User: I have a 72-residue minibinder for a bacterial pyridoxamine 5'-phosphate oxidase N-terminal domain-containing protein.

Target sequence: MRLKKPLERLFERERVCRVATAGLRGMPHLVPVCQVVAEGKIYFASGNDGRKALNLAANPRIAVTIDLYSDDWTHVKGVMVQGRARLHASGPRFRKIRALLYRKYPQYPREAALDESDSVVVEVTPTRVFTWGLGEPP

Starting binder: NEIEEEKEETKEEIKLWTFFIKVAKRKIQKLLKNGDPKSIEDVEDLADYLLYLKVFKSKRKKAIKKLEKLSQ

Structure prediction before any mutation:
Amino acid sequence: MRLKKPLERLFERERVCRVATAGLRGMPHLVPVCQVVAEGKIYFASGNDGRKALNLAANPRIAVTIDLYSDDWTHVKGVMVQGRARLHASGPRFRKIRALLYRKYPQYPREAALDESDSVVVEVTPTRVFTWGLGEPP
Amino acid sequence: NEIEEEKEETKEEIKLWTFFIKVAKRKIQKLLKNGDPKSIEDVEDLADYLLYLKVFKSKRKKAIKKLEKLSQ
């Protein structure tokens, strides 16, 4: 499935999301990533030796969340996306998403360049979406 | 065309599994650098990486056979 437009805008606006992965033995791994959105899918990059990349190569199931905390608990809101990951180590999809990441995060080309020899792009296709607090604006 | 596109996708898949085989091997070597793992967590990590390596090698072997078949 594809993210609906309001959720695409949320993931594009927010600077980080949290991704949960697990390998074949099931130990959870949960870390922040810098994401972009394209064609209703969530994308992020990973270094070549990261646990999340190894987990997803062996087990493509992933969950992604953004939370917007408020001290007024009637205004807490967020989203959790369950999906499947596809990894791109090279090719047109890698280059397209690298360009989007470099546009959203100019820090990438200077501080953490994404090269086809040592990085992967993770493509998250949503399968289920859960939201809280996003139905009506205040 | 379709066969050439499938060949290129399969070559990319082989590169992907080759990359992850190298990563898994490096992780295993790091965990074993100073002998046997010292903690339960390191033993569990080692078990994961050994399983990953086996899975990645199997996937690469299948992709290599697929490319050979497409090239006949």

How does it sit?

Advisor: Two binder helices form the interface. On the first, L16, W17, F19, F20 and V23 cover a patch that includes the target's N48, L54, A57 and L87. On the second, Y52 and F56 rest against the target's L54 and A58, while D45 and D48 face its arginines, R25 and R51. All structures and binding changes here come from computation, not measurement.

User: What does the first round show, with V to I at binder position 23?

Advisor: V23 touches the target's N48, D49 and L54. Predicted affinity holds level. Isoleucine keeps N48 and L54 but lets go of D49, so its extra carbon seems to add little. The starting design remains the running best.

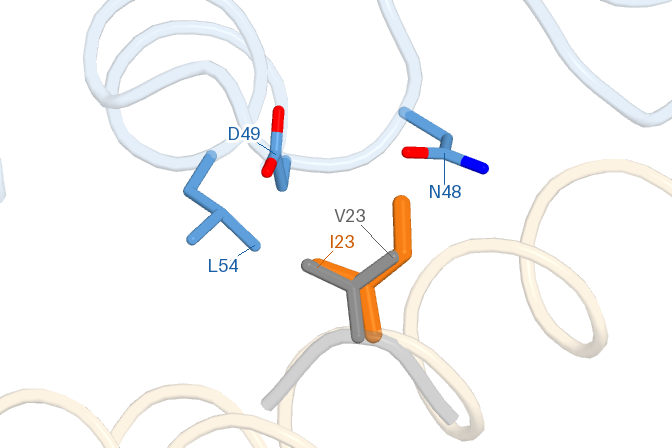
V to I at position 23 near the target's N48, D49 and L54, with the old side chain gray, the new one orange and target residues blue. In every panel, a dashed line is a polar contact in that particular model; the text follows the consensus of the predictions, so the two can differ.

User: And Y to H at position 49?

Advisor: The binder's Y49 hydrogen-bonds to the target's R51 and lies against R51 and L54. Computed binding is essentially unchanged. Histidine only grazes both, and the binder's K27 loses L54, suggesting these contacts are dispensable. The edit is not kept.

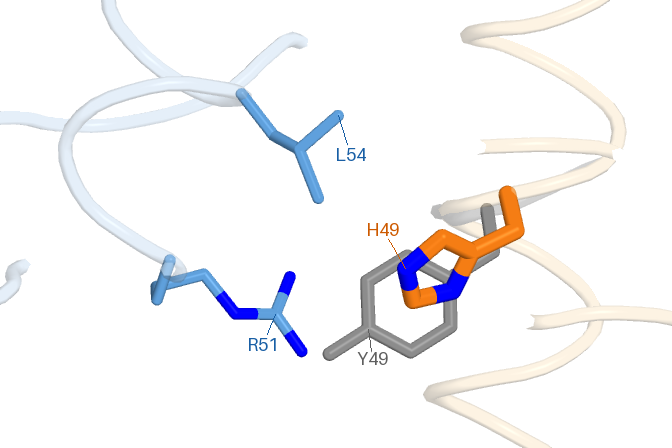
Y to H at position 49, with the target's R51 and L54.

User: What about E to Q at position 44?

Advisor: E44 makes a backbone hydrogen bond with the target's R25. The edited design is predicted to bind about as well. Glutamine hardly reaches R25, and the binder's first helix sheds some contact with the target's N48 and D49. The charge appears unnecessary here, though E44 stays.

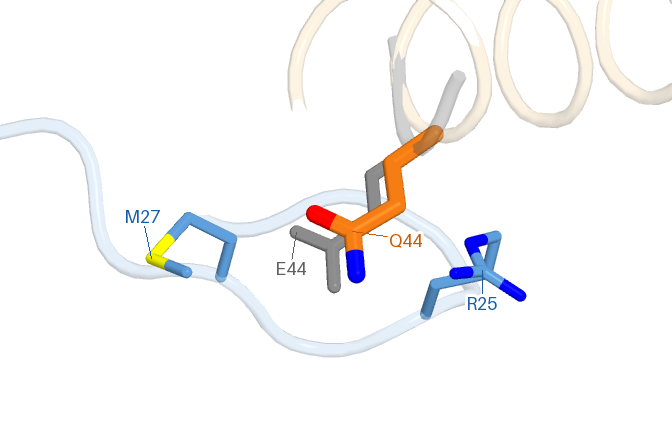
E to Q at position 44, with the target's R25 and M27.

User: Next is D to F at position 48.

Advisor: The binder's D48 forms salt bridges with the target's R25 and R51. Predicted affinity falls. No reliable binding arrangement emerges, so new contacts cannot be described. A neutral ring probably cannot replace a carboxylate between positive side chains, and D48 is retained.

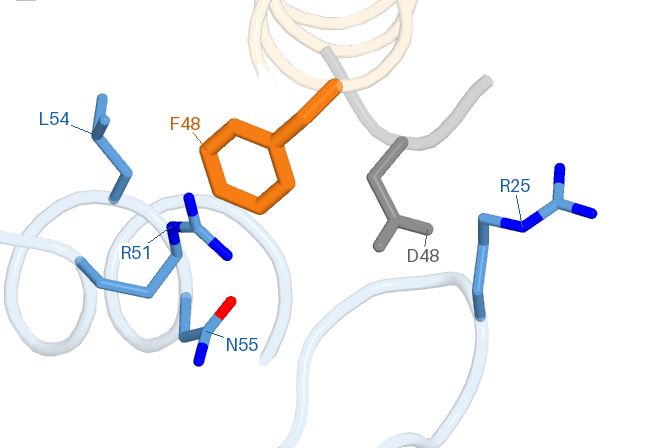
D to F at position 48, with the target's R25, R51, L54 and N55.

User: How does E to D at position 12 fare?

Advisor: E12 hydrogen-bonds to the target's S90. The edit is computed to be neutral. The shorter aspartate only brushes S90, so that bond likely contributes little. The running best is unaltered.

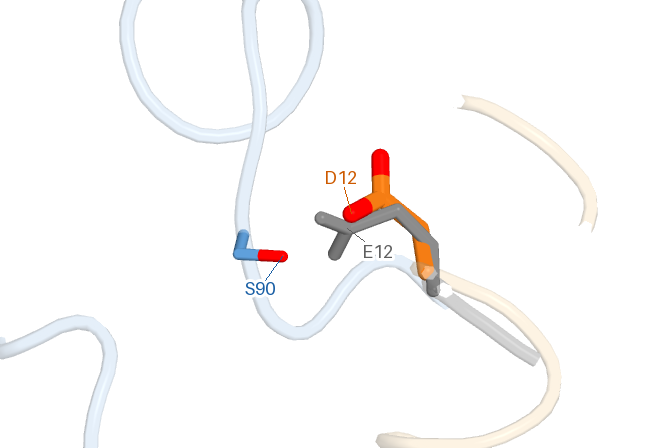
E to D at position 12, with the target's S90.

User: What happens with F to L at position 19?

Advisor: F19 rests on the target's N48 and D118. This design is predicted to bind far better and becomes the running best. Leucine keeps only N48. A bulky ring may fit poorly beside these polar residues, but the contacts alone do not explain so large a gain.

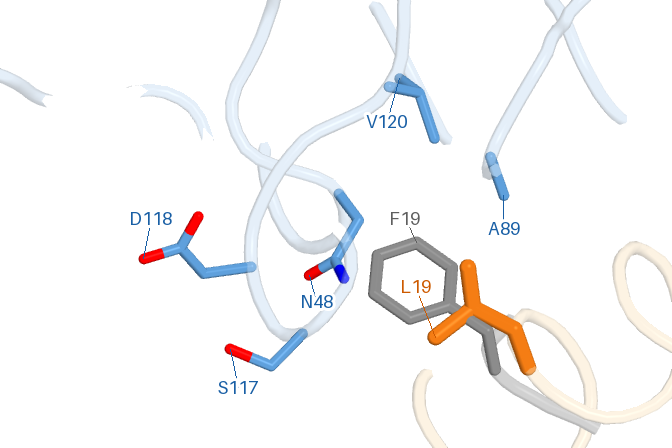
F to L at position 19, with the target's N48, A89, S117, D118 and V120.

User: On that design, what about L to E at position 16?

Advisor: L16 sits against the target's L87. Computed binding goes down. Glutamate shifts to the target's A89 and hydrogen-bonds to its backbone, while the binder's F20 loses L54. The new bond probably cannot repay the lost hydrophobic packing and the cost of partly burying a charge. L16 stays.

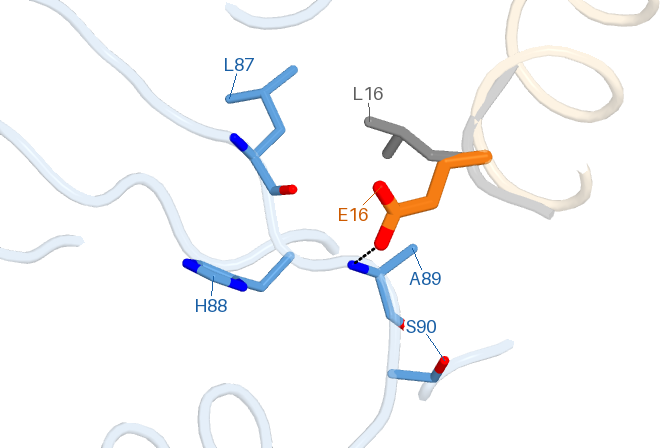
L to E at position 16, with the target's L87, H88, A89 and S90.

User: And D to Y at position 45?

Advisor: D45 has a salt bridge to the target's R51. The edit is computed to be unfavorable and is dropped. Tyrosine leans on R51, but the charge pairing is gone and the binder's Y49 slips off R51 and L54. That arginine seems to prefer an acidic partner.

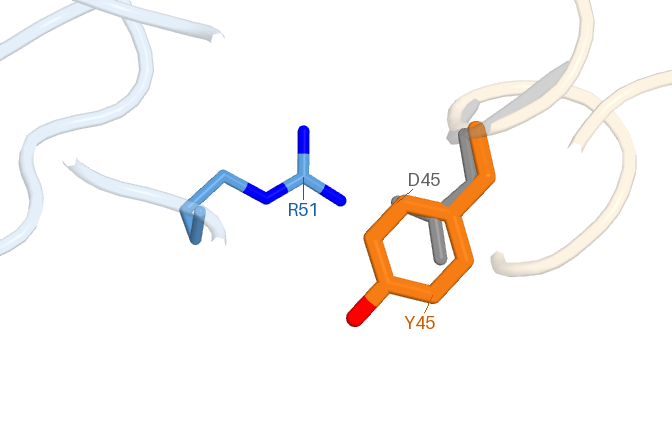
D to Y at position 45, with the target's R51.

User: What does K to A at position 15 do?

Advisor: K15 has no lasting contact with the target. Predicted affinity is much the same, and the edit is set aside. Alanine makes no contact either. The binder's E12 loses its bond to the target's S90, again suggesting that bond matters little.

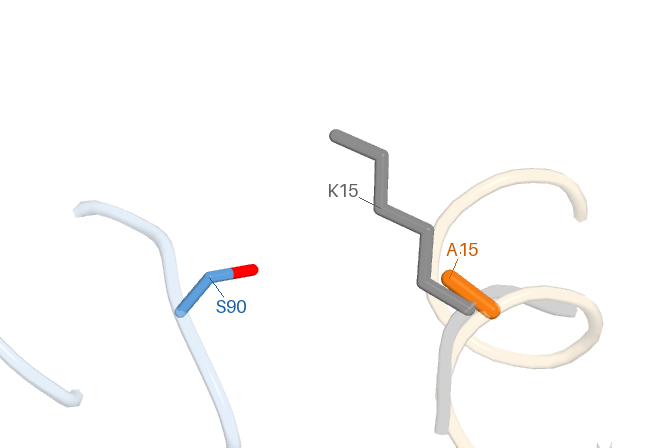
K to A at position 15, with the target's S90.

User: How about Y to F at position 52?

Advisor: Y52 touches the target's G23, L24, L54 and A58, and hydrogen-bonds to N55. Computed binding goes up, making this the running best. Phenylalanine keeps G23, L54 and A58 while giving up L24 and the hydrogen bond. Elsewhere, the binder's V55 reaches L24 and its E44 forms a salt bridge with R25. Removing the hydroxyl may let the helix settle more comfortably on this largely nonpolar surface.

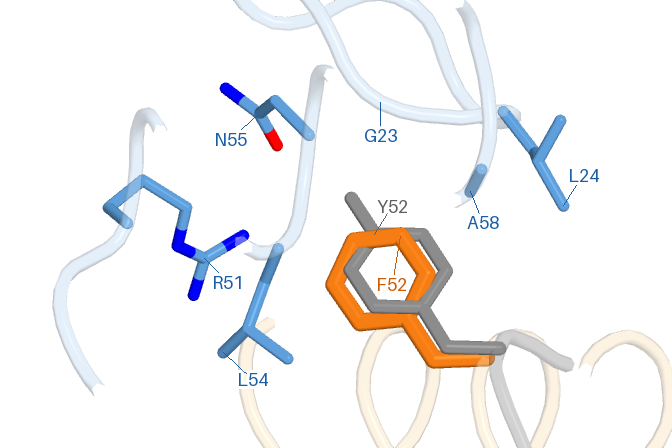
Y to F at position 52, with the target's G23, L24, R51, L54, N55 and A58.

User: What comes of E to R at position 9?

Advisor: E9 does not steadily touch the target. Computed binding stays level. Arginine finds no partner either, so the charge reversal is presumably too remote to matter. It is not carried forward.

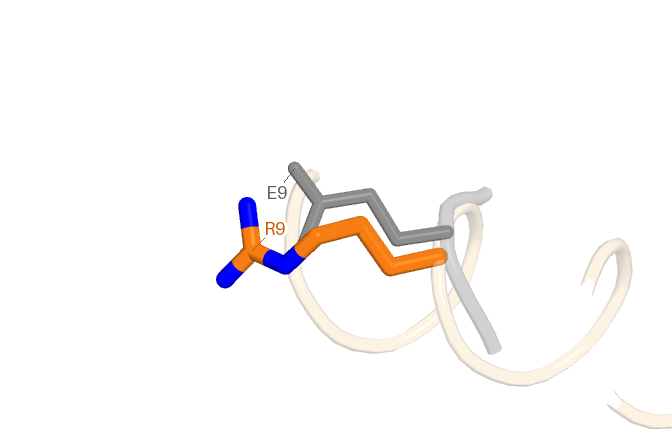
E to R at position 9, with no target residue near enough to draw.

User: And F to I at position 56?

Advisor: F56 covers the target's L54, A57 and A58. The design is predicted to bind worse. Isoleucine holds only A57. Its neighbors rearrange: the binder's F52 gains A57 and D48 presses against R25, but E44 loses its salt bridge, A47 loses R25 and Y49 stops packing against R51. A smaller, branched side chain apparently cannot span the patch, so F56 remains.

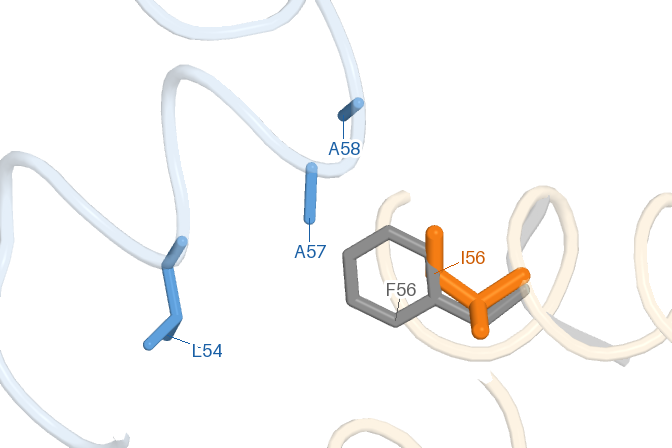
F to I at position 56, with the target's L54, A57 and A58.

User: What about R to H at position 26?

Advisor: R26 just skims the target's D49. Predicted affinity shows no real change. Histidine has no persistent contact, so this position seems peripheral. The running best keeps R26.

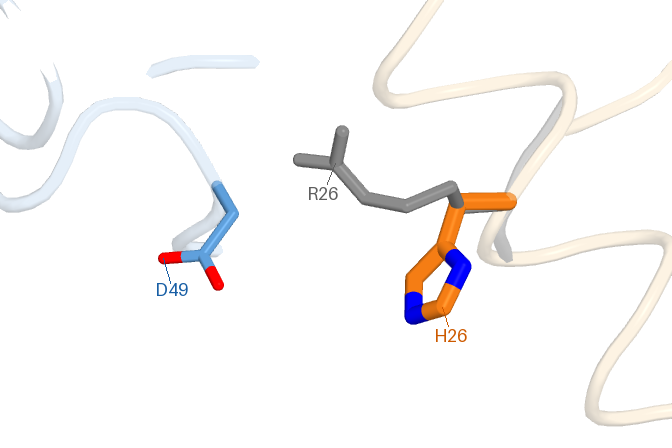
R to H at position 26, with the target's D49.

User: How does F to L at position 56 compare?

Advisor: The starting point is again F56 on the target's L54, A57 and A58. Computed binding goes down sharply, and the edit is discarded. Leucine makes no stable contact, and the binder's L51 loses R25, although D48 packs closer to it. Together with isoleucine, this suggests that hydrophobicity is insufficient without a ring's reach and flat face.

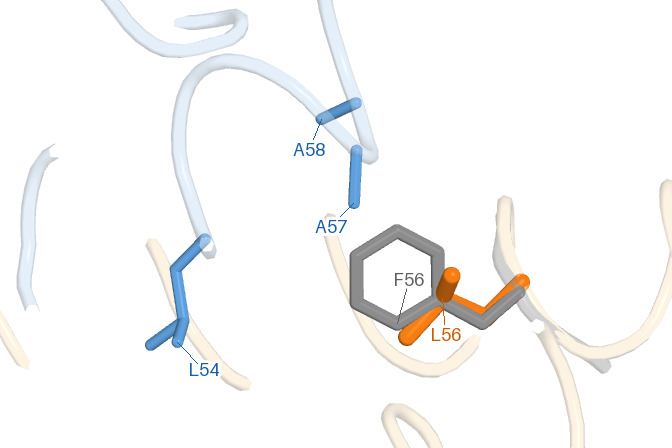
F to L at position 56, with the target's L54, A57 and A58.

User: What if a round combines E to S at position 12, L to F at position 19 and D to K at position 48?

Advisor: On the target, E12 bonds to S90, L19 touches N48, and the binder's D48 pairs with R25 and R51. Predicted affinity falls steeply, so none is kept. The complex has no dependable arrangement from which to read contacts. Lysine may repel the arginines, and phenylalanine reverses an earlier gain, but this round cannot apportion the blame.

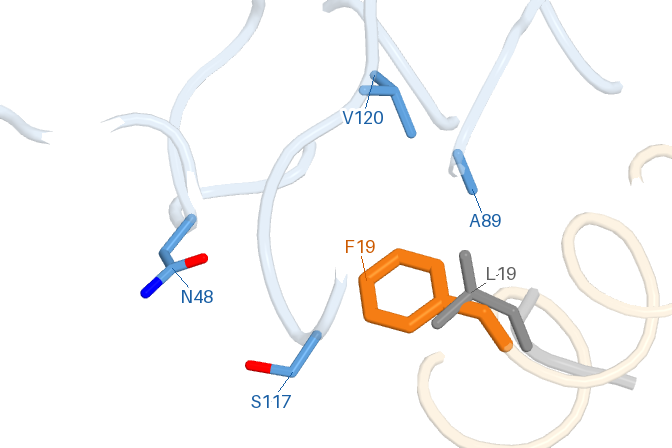
L to F at position 19, with the target's N48, A89, S117 and V120.

User: And F to Y at position 20, V to I at position 23 and F to Y at position 56 together?

Advisor: F20 contacts the target's A53, L54, A57 and L87, V23 now touches D49 and L54, and F56 covers L54, A57 and A58. The combination is computed to be favorable and becomes the running best.

Both tyrosines keep the rings' packing and add hydrogen bonds to the target's backbone, Y20 at N48 and Y56 at L54. Y20 also packs against N48, and I23 touches N48 and D49. The binder's F52 gains L24 and V55 gains A58, while L19 loosens from N48, E44 loses its salt bridge and Y49 its hydrogen bond. The added backbone bonds plausibly help, and isoleucine alone was neutral earlier, but neither tyrosine is tested separately.

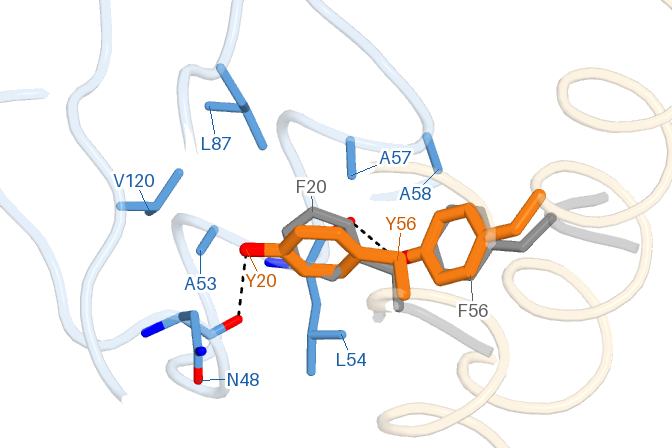
F to Y at positions 20 and 56, with the target's N48, A53, L54, A57, A58, L87 and V120.

User: From there, what does L to M at position 19 do?

Advisor: L19 now only grazes the target's N48 and A89. The design is predicted to bind about equally well. Methionine packs against both, and the binder's E44 settles against R25. Extra contact seems to earn nothing here, so L19 stays.

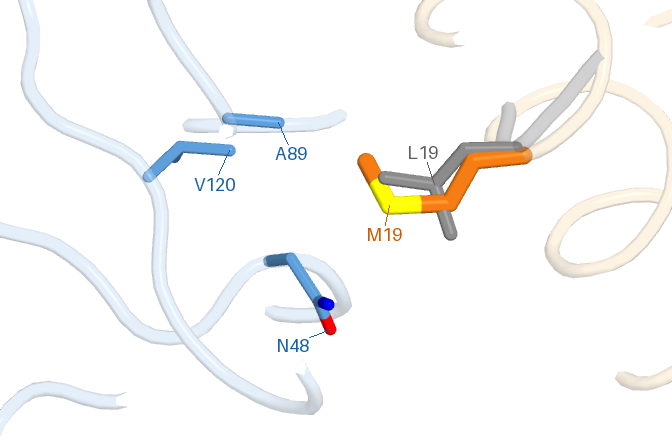
L to M at position 19, with the target's N48, A89 and V120.

User: And A to I at position 47?

Advisor: A47 lies against the target's R25. Predicted affinity holds steady. Isoleucine also touches R25, while the binder's L51 loses L24, so the added bulk appears to bring no net benefit. A47 is retained.

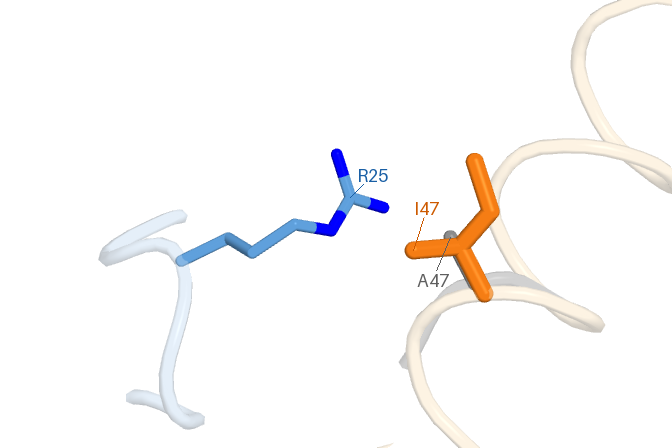
A to I at position 47, with the target's R25.

User: Which design is best overall?

Advisor: It is the one carrying L19, Y20, I23, F52 and Y56. It has a confidently modelled interface and is predicted to bind far better than the start.

Final binder: NEIEEEKEETKEEIKLWTLYIKIAKRKIQKLLKNGDPKSIEDVEDLADYLLFLKVYKSKRKKAIKKLEKLSQ

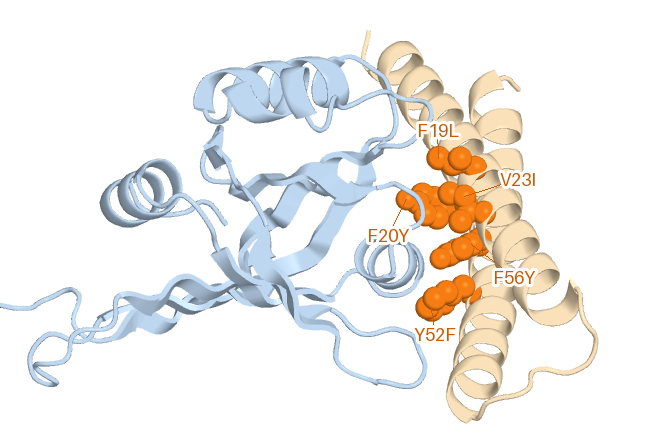
The whole final complex, with the target pale blue, the binder pale orange and side chains that differ from the start as orange spheres.

User: So what does this target want from a binder?

Advisor: The predictions favor aromatic rings at binder positions 20, 52 and 56, around the target's L54, A57 and A58. Phenylalanine is preferred to tyrosine at 52. Tyrosines at 20 and 56 can bond to the target's backbone, though their support comes only from a combined round. The predictions also favor aspartates at binder positions 45 and 48, facing the target's arginines, leucine at 16 against its L87, and leucine or methionine at 19.

They disfavor leucine or isoleucine at binder position 56, glutamate at 16, phenylalanine at 19, and aromatic replacements for either aspartate. Positions 9, 12, 15, 23, 26, 44, 47 and 49 tolerate the single edits tried, with little change in predicted binding.